User: The target is the ATP synthase epsilon chain from Commensalibacter.

Target sequence: MSIQLEIVSPEKVVVSQQVDMAVLPGLEGDIAAMEGHVPMILLLRGGVIHLYVGDKITDSFFVESGFAEMKETGCTVLAKEVKKLDELSEEVATKLLADLEESFKEAAKGNDAERQRELIDEMQNAQVMLELATSVKK

Starting nanobody, numbered sequentially: EVQLVESGGGLVQPGGSLTLSCAASGSDISDDLAAWYRQAPGKKRELVAGINDLGRTVYADSVKGRFTISRDNAKNSVYLQMNSLRAEDTAVYYCAVLLRRGPLSLHWGQGTLVTVSS

Predicted starting complex, target first:
């Protein structure tokens, strides 16, 4: 009673394993991929994919954005960025945010609007990582 | 084994249109997930559009309503119709195919440059 889950980034296949269920951060809400699901393709928002064996989460992955194809026996995720959740840390996320805030100040002084927009996006992603890192510790 | 060759890029004015083609050889891609990605100078590669073997499609928000991905399995090809082009669409566009032959493998074309400029 399992499905083959594949999570693929532009550079490599990050995950290839059998799971009982994967919960995906769909743009319109979380959705479960499990055996027998009707075929569909959907956009993913930035968020966490949880992998289940039985009733327990065995792995979790942060994905920045992407799309997923769900089929009766498989699920394939193509994502822009994939990080295993246990590799996140509050210390690392806090430092990343601090570095990005400093870079934003430099871009603002130079009136570099494109760089400022890029940094705002990066700061939003880092804030999500920080929130996830603090909730995993609990 | 599979080779992907993109074509159709070029210089176009804002508001113009281009059709990109991705021709596959060495393997039949009819059952495989295909996508177009793009990479602007100094930026990370990003998803533009995806299409599965059943013809279901997804699009990045930035291109919805302007771009259309399609496939022609008889020609072993994937297409991207780009309309109402804007300066921010300037990038190298890459075709990608996720082959499902034993272990999954992601394959890329060489890319085709699209420049949107007055």
């Amino acid at each position: 009673m399992s499905i083959q889950l594949e999570i693929v980034s532009p550079e490599k296949v990050v995950v290839s394993q059998q799971v009982d269920m994967a919960v995906l951060p769909g743009l319109e809400g979380d959705i479960a991929a499990m055996e027998g699901h009707v075929p569909m393709i959907l956009l993913l928002r930035g968020g966490v994919i949880h992998l289940y064996v039985g009733d327990k989460i065995t792995d979790s992955f942060f994905v920045e954005s992407g799309f997923a194809e769900m089929k009766e026996t498989g699920c394939t995720v193509l994502a822009k960025e994939v990080k295993k959740l246990d590799e996140l840390s509050e210390e690392v996320a806090t430092k990343l945010l601090a570095d990005l805030e400093e870079s934003f100040k430099e871009a603002a002084k130079g009136n570099d609007a494109e760089r400022q927009r890029e940094l705002i996006d990066e700061m939003q992603n880092a804030q999500v990582m920080l929130e996830l890192a603090t909730s995993v510790k609990k | 084994e599979v080779q992907l060759v993109e074509s159709g890029g070029g210089l176009v004015q804002p508001g113009g249109s281009l059709t990109l083609s991705c021709a596959a050889s060495g393997s039949d891609i009819s059952d495989d997930l295909a996508a177009w990605y793009r990479q602007a100078p100094g930026k990370k590669r990003e998803l533009v559009a995806g299409i599965n073997d059943l013809g279901r499609t997804v699009y990045a928000d930035s291109v919805k309503g302007r771009f259309t991905i399609s496939r022609d399995n008889a020609k072993n090809s994937v297409y991207l119709q780009m309309n109402s082009l804007r300066a921010e669409d300037t990038a190298v566009y890459y075709c990608a195919v996720l082959l499902r032959r034993g272990p999954l493998s992601l394959h890329w074309g060489q890319g085709t440059l699209v420049t949107v400029s007055s």

Model: The structures and binding effects here are all computed estimates that would need confirming by experiment.

User: For the first trial, rate L to W at position 98 of the binder.

Model: Harmful, the prediction suggests. L98 in CDR3 rests against V8 on a target strand, and with tryptophan no reliable complex emerges. The large ring may not fit the space that leucine fills.

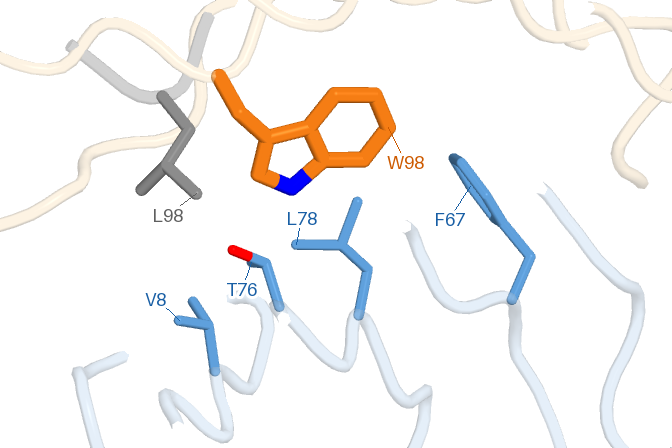
L to W at position 98, with the old side chain in gray, the new one in orange and target V8, F67, T76 and L78 in blue. Throughout, dashed lines are the polar contacts of just the one model drawn; the discussion ignores those that don't recur across predictions.

User: Suppose T to P at position 57 is introduced. What happens to binding?

Model: Little change is predicted, so the parent sequence stays. T57 in CDR2 only grazes target I41, so there may be little to lose, though the proline variant's placement is uncertain.

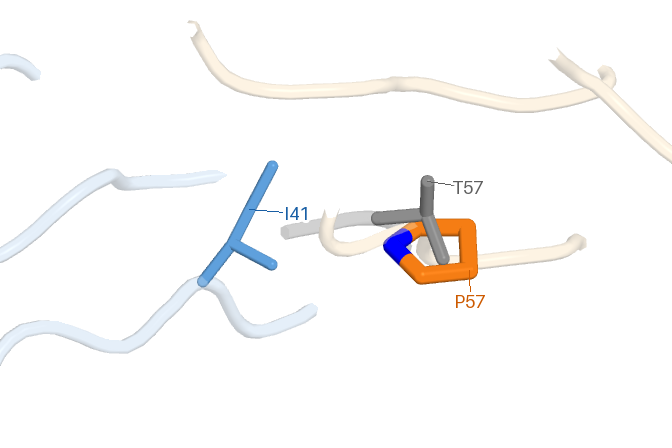
T to P at position 57, beside target I41.

User: Would you keep or drop A to L at position 35 with L to N at position 106?

Model: Drop it; predicted binding suffers. A35 in CDR1 meets target F67, and L106 in CDR3 meets target P10. The variant has no dependable structure. Crowding at 35 or a polar amide replacing a hydrophobic contact at 106 could be responsible.

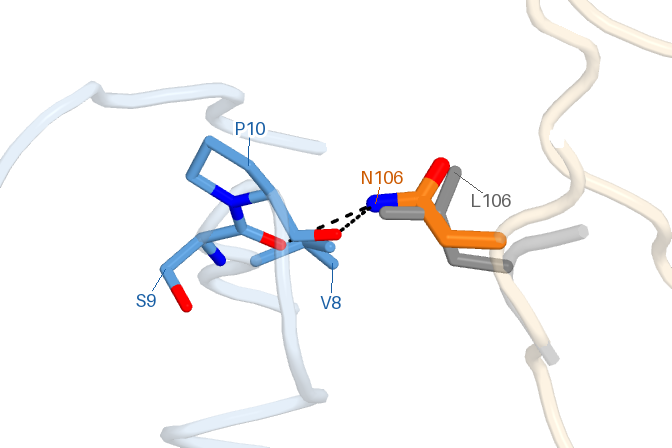
L to N at position 106, with target V8, S9 and P10.

User: Is Y to P at position 59 tolerated without loss of affinity?

Model: Yes, with predicted affinity about the same. Either residue at this CDR2 position only brushes target L43, suggesting that the aromatic ring adds little. With no gain, the mutation is not carried forward.

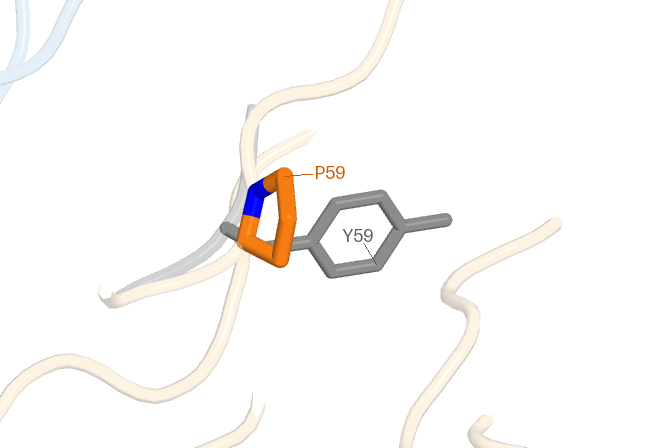
Y to P at position 59, with no target residue close enough to draw.

User: How do you rate L to I at position 33 plus N to Y at position 52?

Model: Most likely harmful, as modelled. L33 in CDR1 lies against target F67, while N52 in CDR2 hydrogen-bonds to target E69. Isoleucine branches nearer the backbone and tyrosine is much larger than asparagine, so either could disturb these contacts, but the new arrangement is unresolved.

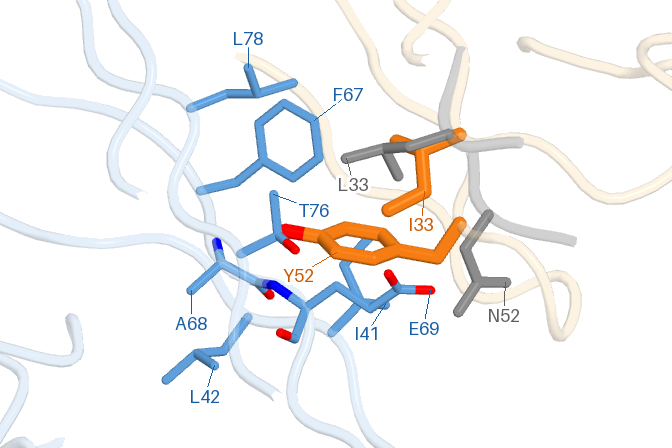
L to I at position 33 and N to Y at position 52, laid onto the parent's pose near target I41, F67, E69 and L78.

User: What happens with R to Y at position 100 and L to F at position 104?

Model: Binding is expected to weaken. In CDR3, R100 forms a salt bridge with target E69, despite the nearby positive charge of target K71, and L104 leans on target E6. The variant cannot be placed with confidence. Tyrosine cannot keep a salt bridge, though phenylalanine's bulk may also matter.

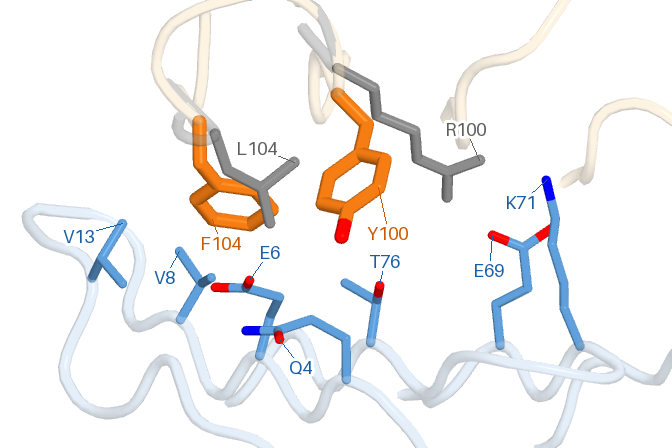
R to Y at position 100 and L to F at position 104, with target E6, V13, E69 and K71.

User: Keep or drop R to Y at position 100, now with L to R at position 104?

Model: Drop it; computed binding is weaker. Arginine could in principle pair with target E6, which L104 touches, but no trustworthy structure shows this. Both trials remove the bridge from R100 to target E69, making that a plausible but unproven cause.

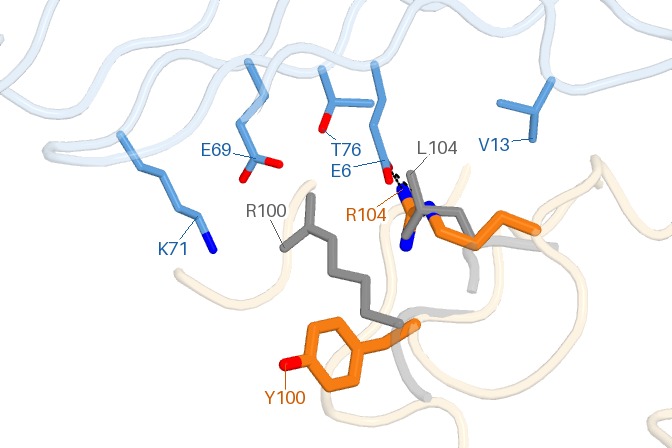
R to Y at position 100 and L to R at position 104, with target E6, V13, E69 and K71.

User: Are G to T at position 50 and L to W at position 104 tolerated together?

Model: No, predicted affinity falls. G50 in CDR2 has no consistent target contact, and L104 sits against target E6. Both mutations add bulk, which may cause crowding, but the variant's contacts are too uncertain to tell.

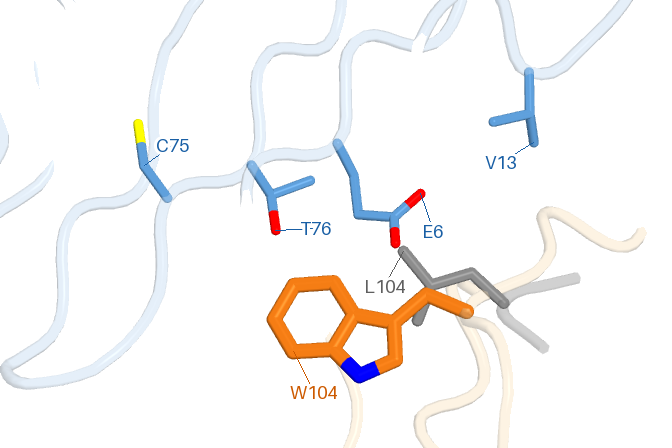
L to W at position 104, with target E6, V13, C75 and T76.

User: Rate L to F at position 33 on its own.

Model: Harmful, by the prediction. L33 already contacts target F67, and phenylalanine yields no convincing complex. Aromatic rings can stack well, but this spot seems to suit leucine's smaller, more flexible shape.

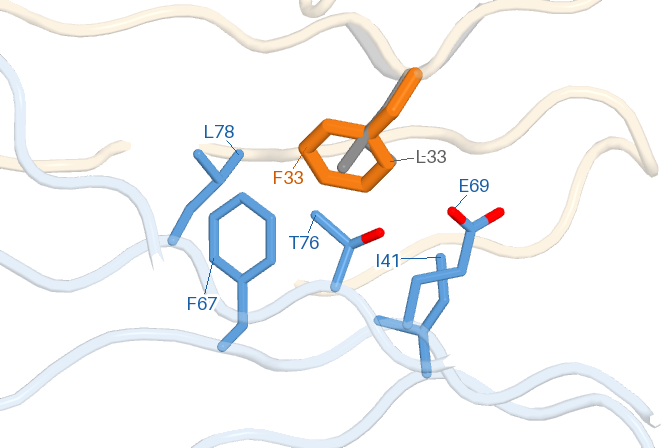
L to F at position 33, with target I41, F67, E69 and L78.

User: Suppose A to L at position 34 comes with L to I at position 104. What follows?

Model: Binding is predicted to improve, and this becomes the parent sequence. I104 keeps the contact with target E6 and also reaches hydrophobic target V13. Position 34 in CDR1 has no stable target contact before or after, so any effect there is probably indirect. Elsewhere, binder K44 gains a salt bridge with target E64, and binder L98 meets target T76. Neither mutation can be credited alone.

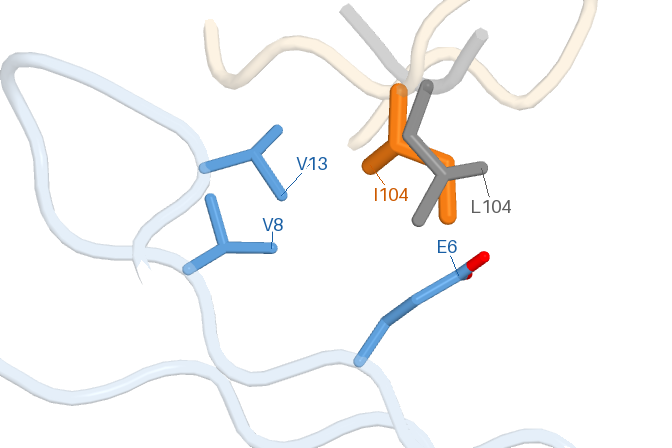
L to I at position 104, with target E6, V8 and V13.

User: Would you keep L to F at position 34?

Model: Drop it; modelled binding is worse than for the new parent sequence. L34 has no steady contact with the target and the variant's placement is unclear, so contacts do not explain this loss.

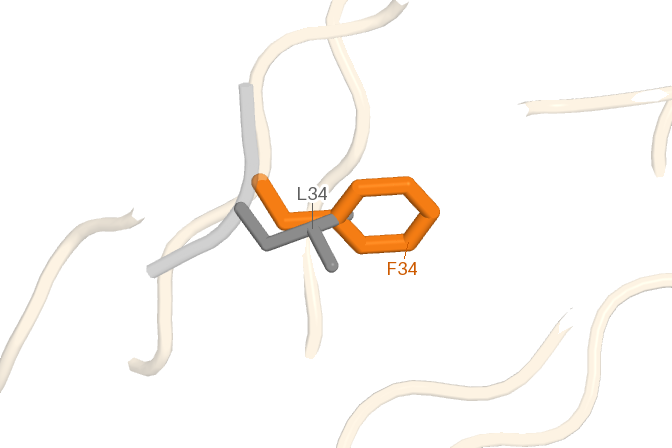
L to F at position 34, with no target residue near enough to show.

User: Is L to N at position 33 with L to I at position 106 tolerated?

Model: No, predicted affinity drops sharply. In the parent sequence, L33 touches target F67 and L78, while L106 touches target V8 and L78. No reliable pose remains. Polar asparagine plausibly suits this hydrophobic patch poorly, although the altered branching at 106 may contribute.

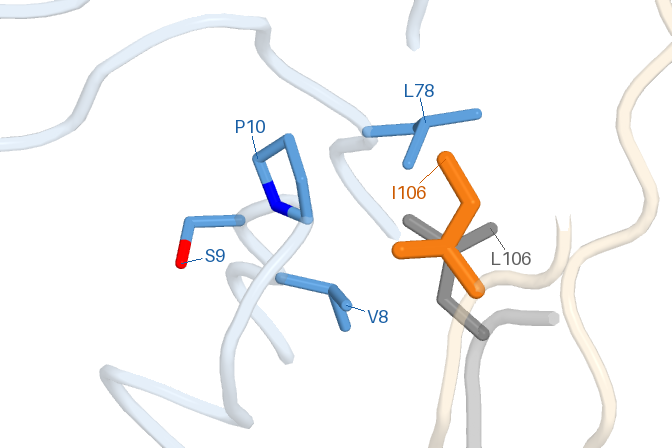
L to I at position 106, with target V8, S9, P10 and L78.

User: How does D to Q at position 53 rate?

Model: Harmful, going by the prediction. D53 in CDR2 forms a salt bridge with target K71 while lying near negatively charged target E69. Neutral glutamine removes both attraction and repulsion. Its position is uncertain, but the result suggests that the attraction matters more.

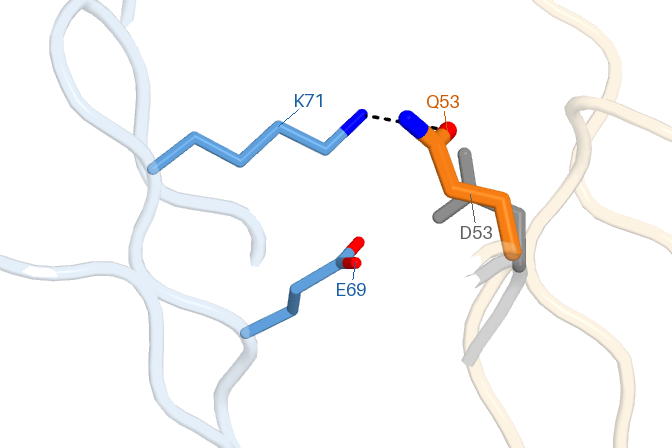
D to Q at position 53, with target E69 and K71.

User: What would L to Y at position 54 and I to P at position 104 do?

Model: Binding is expected to weaken greatly. L54 in CDR2 just skims target P39, whereas I104 nestles against target E6 and V13. The variant has no well-defined binding mode. Proline may sacrifice those contacts and distort CDR3, but tyrosine's share cannot be separated.

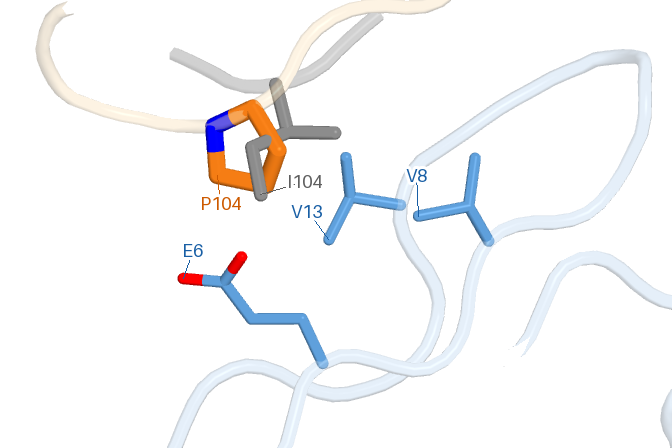
I to P at position 104, with target E6, V8 and V13.

User: Keep or drop G to A at position 50?

Model: Keep it; predicted binding improves, and A50 joins the parent sequence. Glycine here only grazes target I41, whereas alanine's methyl group meets target F67, probably filling a small hydrophobic gap. Binder R100 gains a hydrogen bond to target T76, while binder A35 loses target F67 and binder K44 loses its bridge to target E64. Threonine may be too large here, though its trial includes another mutation.

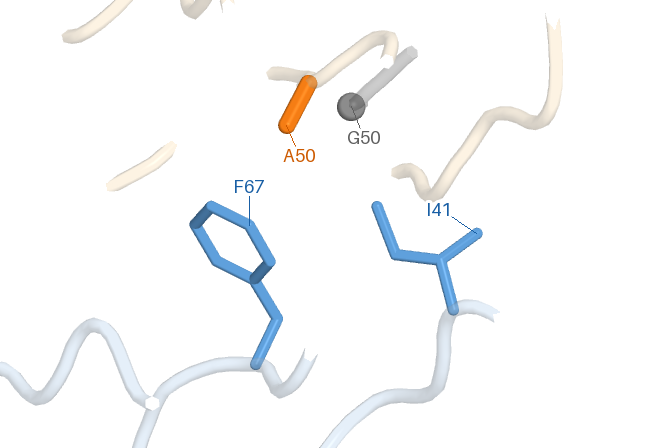
G to A at position 50, with target I41 and F67.

User: Are G to D at position 55 and R to L at position 56 tolerated?

Model: Yes, and predicted affinity even improves, so both CDR2 mutations are kept. R56 lies against target P39 and hydrogen-bonds to its backbone. L56 gives up that bond but contacts both P39 and M40 of the target, nonpolar partners that plausibly suit leucine. Position 55 has no consistent target contact either way, and binder L98 and R100 lose their contacts with target T76. The gain belongs to the pair, since neither is tried alone.

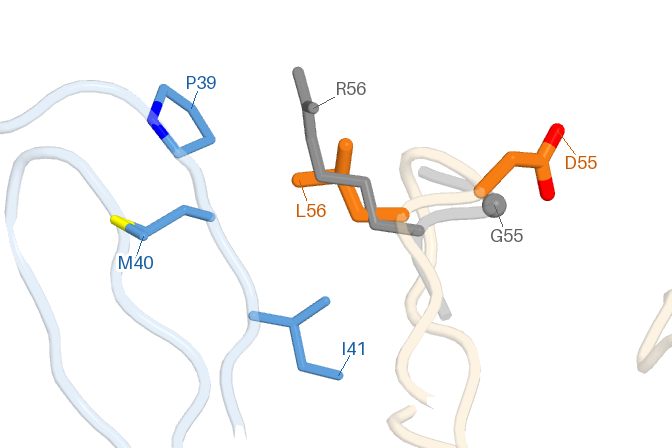
G to D at position 55 and R to L at position 56, with target P39, M40 and I41.

User: Which design comes out best overall?

Model: The one carrying L34, A50, D55, L56 and I104. It is predicted to bind far better than the starting nanobody, with a confidently modelled interface.

Final sequence: EVQLVESGGGLVQPGGSLTLSCAASGSDISDDLLAWYRQAPGKKRELVAAINDLDLTVYADSVKGRFTISRDNAKNSVYLQMNSLRAEDTAVYYCAVLLRRGPISLHWGQGTLVTVSS

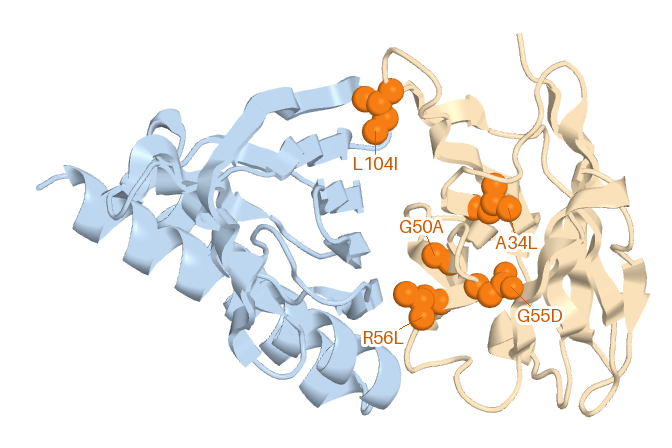
The whole final complex, with the target in pale blue, the binder in pale orange and side chains that differ from the start as orange spheres.

User: What does this target want from a binder?

Model: The predictions favor modestly sized aliphatic side chains over the target's hydrophobic strands. Binder L33, L47, A50 and V58 gather around target F67, with V58 also covering target I41, L42 and L43. In CDR3, L98 meets target V8, I104 meets target E6 and V13, and L106 meets target P10 and L78. Binder L54 and L56 cover target P39, and L56 extends to target M40.

They also favor keeping the polar partners: binder N52 to hydrogen-bond with target E69, positive R100 to bridge to that same residue, and negative D53 for target K71. Framework K43 pairs with target E118, though no trial tests it.

The changes to avoid, by these predictions, are phenylalanine at 33 or 34, tryptophan at 98 and glutamine in place of the charge at 53. Asparagine at 33 or 106, tyrosine at 100, and aromatics, arginine or proline at 104 also look unfavorable, although that evidence comes only from paired mutations. Overall, the predictions favor small refinements of hydrophobic fit that preserve the charge pairs at target E69 and K71.